The target was the protein TonB from Microbulbifer thermotolerans, possibly a single domain of it. Its site comprised a strand, one face of a helix and nearby loops, with aliphatic side chains lying among charged and polar ones.

Target sequence: MKLLKLMFALAVFAAGSNTASANDALDQYATQLKKHTAQHVRYPRRAQERQWEGVVQLQITIDAQGQVQDIQVLKESNYSSLNRAALRSVESANPYPAIPAELGLDSYEFVVPINFKLSG

The starting design was a helical minibinder of 90 residues: SDEDLEEVRELLARAEASRDFGKYLPELIIAFYRLLFIFDGSRETRREFREEFRRAMREYRRRGGEGGRDELLEVLRRLLRAIEEAEAQQ

Computed backbone of the complex, before any changes:
């Protein structure tokens, strides 16, 4: 079923509540944020032509309204063009979906791997 | 690349002039990493810029946006100058 995420420790703040329900809401939100980011990724044309592949890992902090407040590059790919494209995806994705009010968070931090892979 | 540097200079000017500096934070962070990826310096120098930027960010946040903006802008300006100096030597 749904797996516990790195953010589960933050979700455990829900004292006395149905923990499975709180984890579901947080997992669904985290999935939504990753999907939202992925929808804004553009593979640089030159990188496609050269068949450059890689993963860029970003740590993103958003406020309650989904506005990006911080970005850290946790892992660079070997290619500057892919690293820059990953950052542009976050710029394009801002603002993110607002934090659901039922989570009771003023900010939320998540890690998104942006995978540049060619089929074939 | 000259277009990238000019875009960052214009961003810095807009952020410096703004009454709402905090709204520029995402763009400033992205600009920092764009410059860092362009910068042809040693691994140690790149690490020093990154650490300085993260420290300036922490200071800005700790002060609730009431100060520290000049330190953020200065890191970006120093990195711009480092890139320009390196390109002038080519």
């Amino acid at each position: 079923m749904k797996l516990l995420k790195l953010m589960f420790a933050l979700a455990v703040f829900a004292a006395g509540s149905n923990t499975a329900s709180a984890n579901d809401a947080l997992d669904q939100y985290a999935t939504q944020l990753k999907k939202h980011t992925a929808q804004h990724v553009r593979y640089p044309r030159r990188a496609q032509e050269r068949q450059w592949e890689g993963v860029v890992q970003l740590q993103i902090t958003i406020d309650a309204q989904g506005q990006v407040q911080d970005i850290q590059v946790l892992k660079e790919s070997n290619y500057s063009s892919l690293n820059r494209a990953a950052l542009r995806s976050v710029e394009s994705a801002n603002p993110y979906p607002a934090i659901p009010a039922e989570l009771g968070l003023d900010s939320y931090e998540f890690v998104v791997p942006i995978n540049f892979k060619l089929s074939g | 690349s000259d277009e990238d540097l000019e875009e960052v200079r214009e961003l810095l000017a807009r952020a410096e002039a703004s009454r709402d500096f905090g709204k520029y934070l995402p763009e400033l962070i992205i600009a920092f990493y764009r410059l860092l990826f362009i910068f042809d310096g040693s691994r140690e120098t790149r690490r020093e810029f990154r650490e300085e930027f993260r420290r300036a960010m922490r200071e800005y946040r700790r002060r609730g946006g009431e100060g520290g903006r000049d330190e953020l802008l200065e890191v970006l300006r120093r990195l711009l100058r480092a890139i320009e100096e390196a390109e002038a030597q080519q």

All structures and binding effects described here were computational predictions rather than laboratory measurements.

In the starting model, binder helix 2 ran across the site. Its P26 met target V68, I29 met D70 and I71, and I30 met I71 and E91. Further along, binder Y33 lay against target V73 and L87, and F37 against E76, N83, R84 and L87. Binder E27 sat near the similarly charged target E91. From helix 3, binder R54 formed a salt bridge with target D70, and R61 hydrogen-bonded to the backbone of target Q69. Each trial mutated the parent sequence, meaning the best design up to that point, and was compared with it.

Trial 1 tested I29L, a predicted regression from the parent sequence. The helix 2 isoleucine had touched both D70 and I71 on the target strand, whereas leucine reached only D70. Moving the branch point of the side chain probably cost a useful hydrophobic contact.

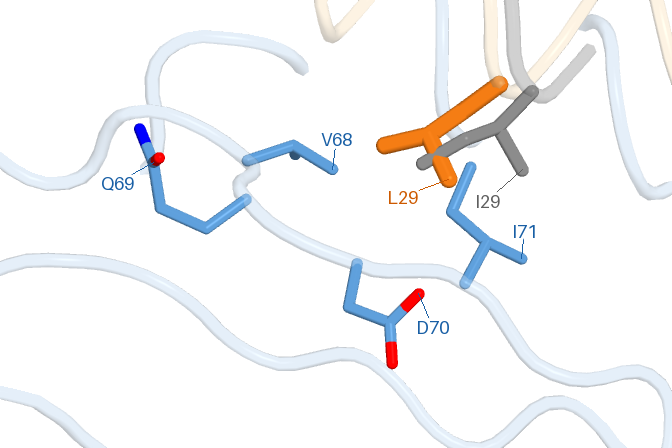
I29L beside target V68, Q69, D70 and I71, with the old side chain in gray, the new one in orange and target residues in blue. The close-ups each come from a single predicted structure, whose polar contacts are dashed; the text counts only contacts that most of the models share.

In trial 2, our calculations indicated that I29F/Y33F strongly disfavored complex formation. The variant could not be placed reliably on the target, so its contacts were unknown. A rigid ring at position 29 may have crowded target D70 and I71, or the tyrosine hydroxyl may have mattered near V73 and L87.

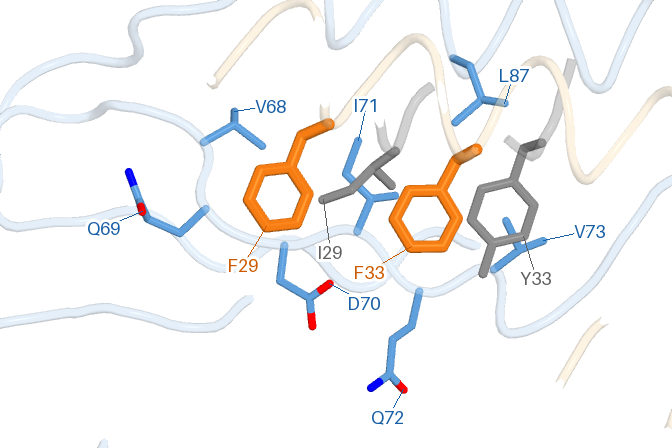
I29F/Y33F near target D70, I71, V73 and L87.

The P26N/F37A change in trial 3 was predicted to hurt binding badly, and no dependable binding mode emerged. Asparagine put a polar group where proline had met target V68, while alanine removed the ring that had spanned target E76, N83, R84 and L87. Either loss of nonpolar surface could have been responsible.

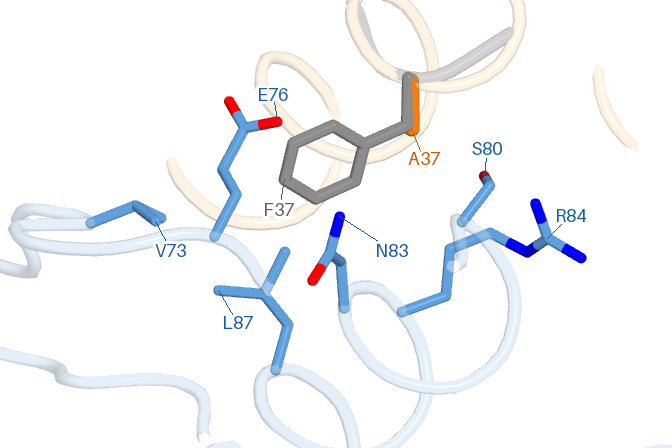
F37A, with the variant overlaid on the parent's pose, near target E76, N83, R84 and L87.

Introduced in trial 4, I30L/R54T greatly loosened predicted binding and left the position of the binder uncertain. Threonine on helix 3 lacked the length and charge to reproduce the arginine's salt bridge with target D70. Leucine also reshaped the side chain that had fitted against target I71 and E91, so the salt bridge could not be singled out as the cause.

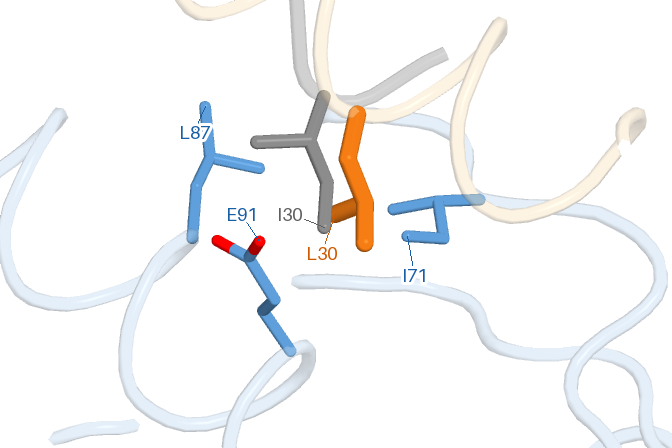
I30L beside target I71, L87 and E91.

Once R34F/F37I was made in trial 5, the modelled interaction was severely undermined. Binder R34 had only grazed target L87, while F37 had rested broadly on the target helix. No trustworthy complex was obtained, but an aromatic ring one turn earlier apparently did not make up for a smaller, branched residue at 37.

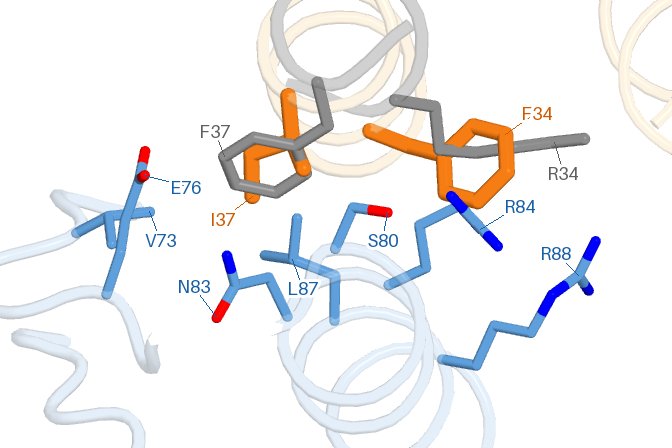
R34F/F37I near target N83, R84, L87 and R88.

Trial 6 tested Y33K, a large predicted regression, again without a well-defined binding mode. As a single mutation, it showed that position 33 mattered in its own right. Tyrosine had covered target V73 and L87, and a flexible, positively charged lysine was presumably a poor partner for that hydrophobic surface.

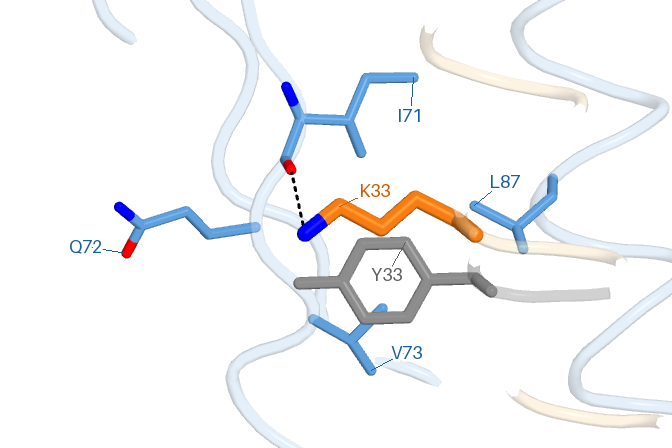
Y33K near target I71, Q72, V73 and L87.

Our calculations for trial 7 indicated that P26V/F37L disfavored complex formation. Valine kept the proline's contact with target V68, but leucine retained only N83 from the patch that phenylalanine had covered. Binder R54 gained a hydrogen bond to target Q72, and R61 slipped off target D70. The shrunken footprint at position 37 was the likeliest explanation.

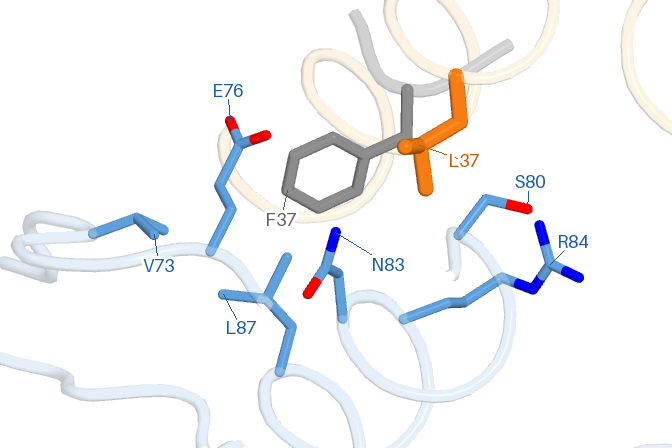
F37L near target E76, N83, R84 and L87.

The R34M change in trial 8 was predicted to help binding greatly. Where arginine had just brushed target L87, methionine settled against R84, L87 and R88 on the target helix. It probably removed a positive charge from between two target arginines while supplying a flexible, nonpolar chain that suited the leucine and the arginines' aliphatic stems. Binder I29 lost touch with target D70, but the variant became the parent sequence.

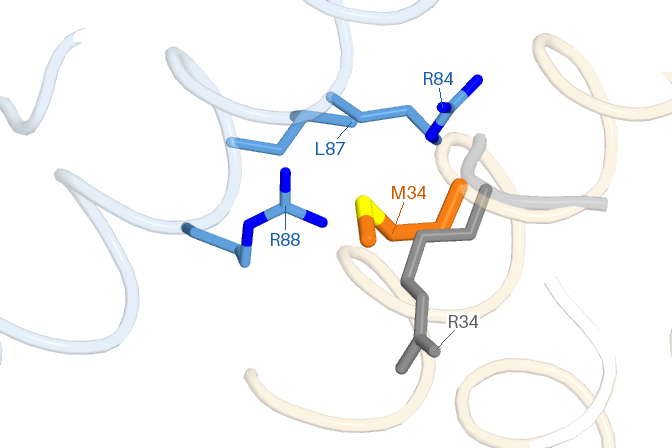
R34M beside target R84, L87 and R88.

Engineered into this parent in trial 9, I30V/Y33H roughly preserved predicted binding. Valine traded target I71 for L87 and kept E91. Histidine stayed on target V73 and L87, gave up Q72, and picked up I71, including a hydrogen bond to its backbone. Binder P26 and I29 gained target N94 and Q69, respectively, while R54 and R61 lost their contacts with target D70. Gains and losses appeared to cancel, and the mutations were not kept.

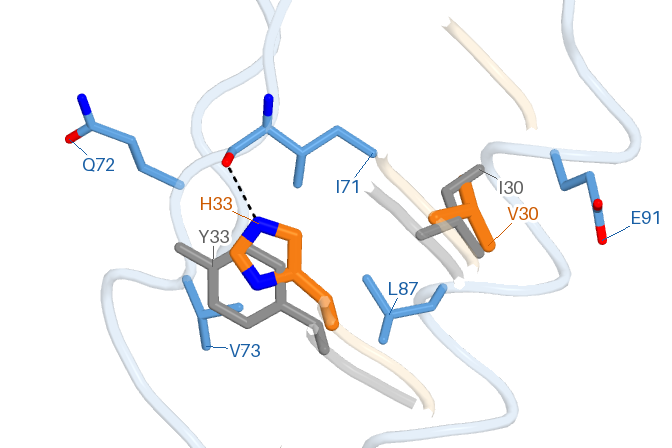
I30V/Y33H among target I71, V73, L87 and E91.

With F37M/R54M in trial 10, the computed interaction was sharply weakened, and the binder had no convincing placement. In the parent, F37 had covered target V73, E76, N83, R84 and L87 and made a backbone hydrogen bond with S80, while R54 had paired with target D70. Methionine offered neither a flat ring nor a charge, and the two effects could not be separated.

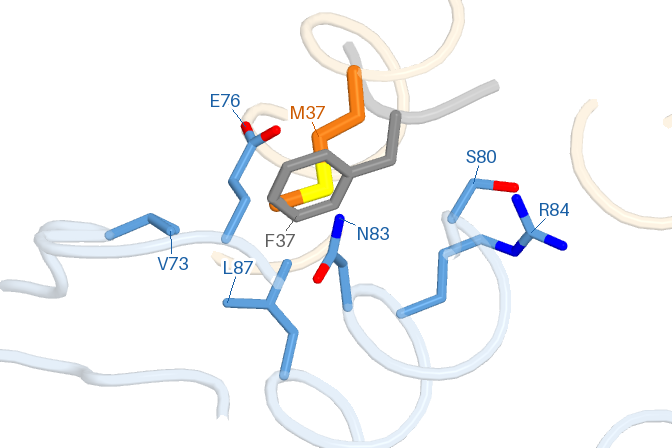
F37M near target V73, E76, S80, N83, R84 and L87.

Trial 11 tested I30M/M34D, a predicted step back from the parent sequence. Methionine at 30 shifted from target I71 to L87 while keeping E91. Aspartate at 34 formed salt bridges with target R84 and R88 but gave up L87. Further polar links appeared, including a salt bridge from binder R50 to target E76, while binder P26 left target V68. Exposed charge pairs compete with water, and here they may not have repaid the lost hydrophobic contacts.

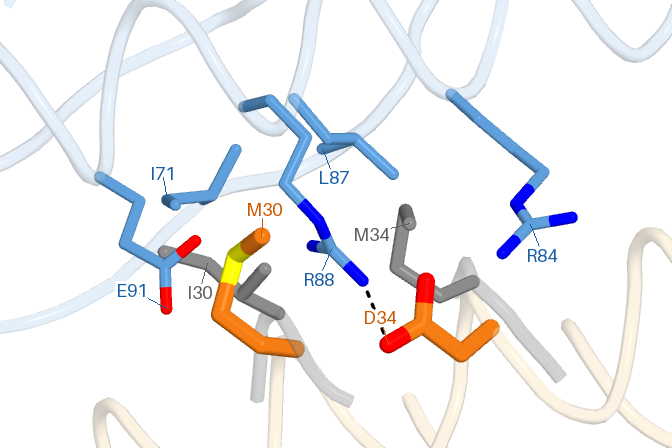
I30M/M34D among target I71, R84, L87, R88 and E91.

In trial 12, the calculations indicated that I29W/I38E heavily disfavored complex formation. Tryptophan kept target I71 and added Q69. Glutamate at 38, also on helix 2, made no lasting contact, although isoleucine had leaned on the oppositely charged target R84. The salt bridge from binder R46 to target E76 disappeared, as did the F37 hydrogen bond to target S80 and the R61 contact with target D70. The bulky ring may have nudged the binder out of position, but neither mutation was tested alone.

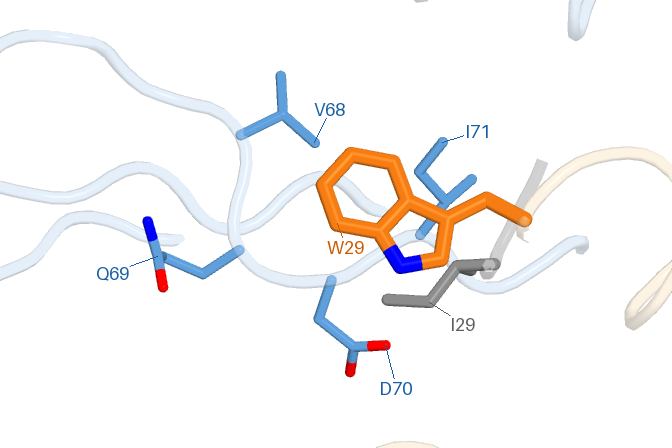
I29W beside target V68, Q69, D70 and I71.

The P26L/I38V change in trial 13 was predicted to help binding. Leucine kept the proline's contact with target V68 and extended to I71 and N94. The shorter valine at 38 only skimmed target R84, and binder F37 lost its backbone hydrogen bond with target S80. Fuller hydrophobic contact at position 26 was the plausible source of the gain, though it was not isolated. Both mutations joined R34M in the parent sequence.

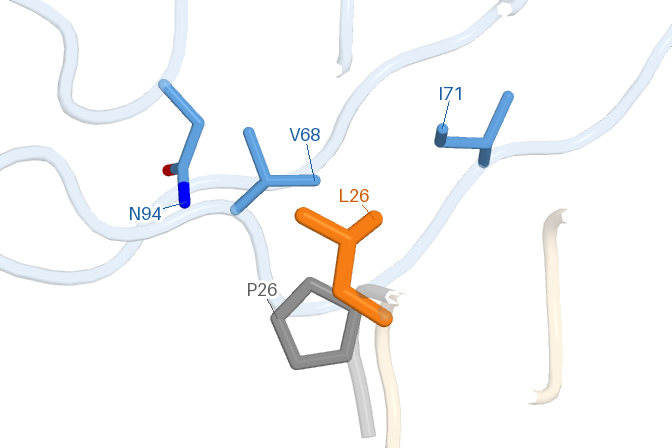
P26L beside target V68, I71 and N94.

Introduced alone in trial 14, F37L greatly loosened predicted binding. Leucine still reached target E76 and N83 but lost R84 and L87, and a new salt bridge from binder D4 to target R84 did not compensate. In line with trial 7, this suggested that the breadth of the phenylalanine ring was needed to span the target helix.

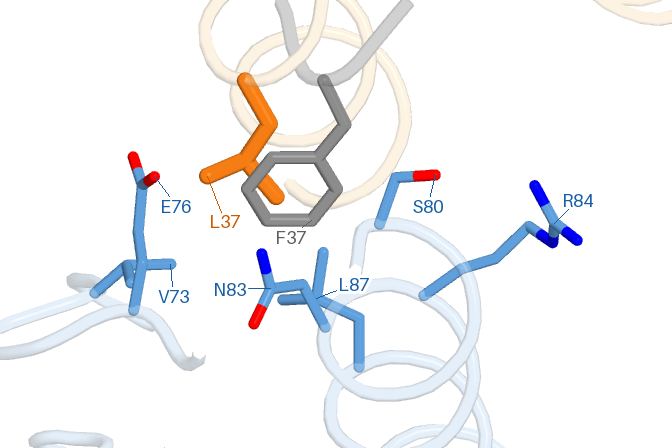
F37L among target E76, S80, N83, R84 and L87.

Once L25F was made in trial 15, the modelled interaction was undermined. Both side chains at this helix 2 position made only glancing contact with target Q69, so the local contacts did not explain the result. Binder M34 lost target L87, which hinted at a shift further along the helix.

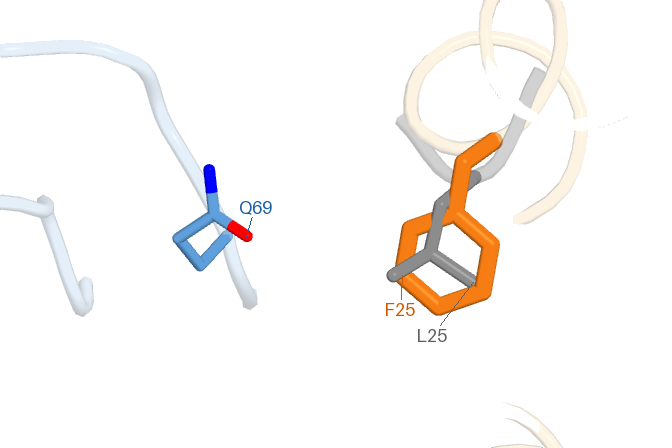
L25F near target Q69.

Trial 16 tested I29L on the updated parent sequence, and it was a predicted regression. Leucine touched target D70 instead of I71. Binder L26 also lost target I71 and M34 lost L87, although I30 gained L87. As in trial 1, isoleucine seemed better shaped to hold the hydrophobic side of the strand.

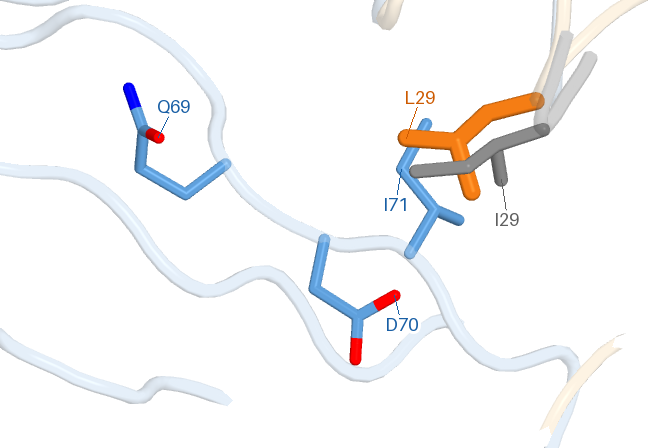
I29L beside target Q69, D70 and I71.

Our calculations for trial 17 indicated that D70E was about neutral toward complex formation. This was the binder's own D70, on helix 4, not the target residue of the same number. Neither aspartate nor glutamate made lasting contact with the target, and the charge was unchanged, which fitted the result. The parent sequence was retained.

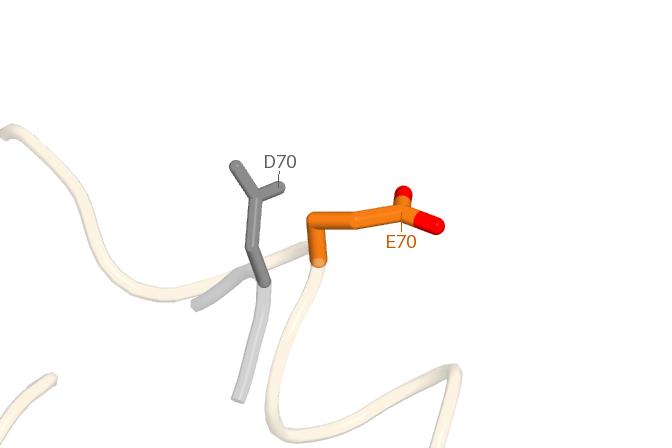
Binder D70E, with no target residue close enough to be drawn.

The best design overall carried P26L/R34M/I38V. It was predicted to bind far better than the starting design, with a confidently modelled interface.

Final sequence: SDEDLEEVRELLARAEASRDFGKYLLELIIAFYMLLFVFDGSRETRREFREEFRRAMREYRRRGGEGGRDELLEVLRRLLRAIEEAEAQQ

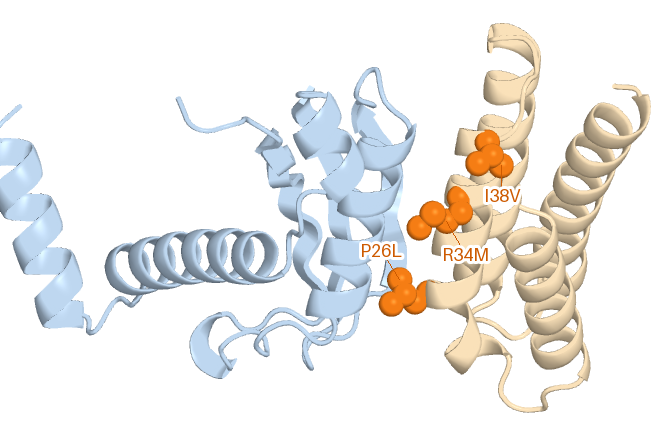
The whole final complex, with the target in pale blue, the binder in pale orange and the side chains that differ from the start as orange spheres.

Taken together, the predictions favored a largely hydrophobic face on binder helix 2, covering target V68, I71, V73 and L87. The clearest gain came from an uncharged, flexible methionine at 34, set against target R84, L87 and R88. Position 37 favored phenylalanine, and every variant that replaced it fared worse. Position 33 accepted tyrosine, or histidine when paired with V30, suggesting a preference for a ring with a polar group. Isoleucines at 29 and 30 and leucine at 26, the last introduced together with V38, converged on target I71. On helix 3, R54 and R61 supplied polar links to target D70 and the Q69 backbone, though their individual value was not established.

The predictions argued against lysine at 33, arginine at 34, leucine at 29 or 37, and phenylalanine at 25. Large aromatics at 29, acidic residues at 34 or 38 and replacements for R54 also fared poorly, but were seen only alongside other mutations. On this site, the models generally favored well-fitted nonpolar contact over additional salt bridges.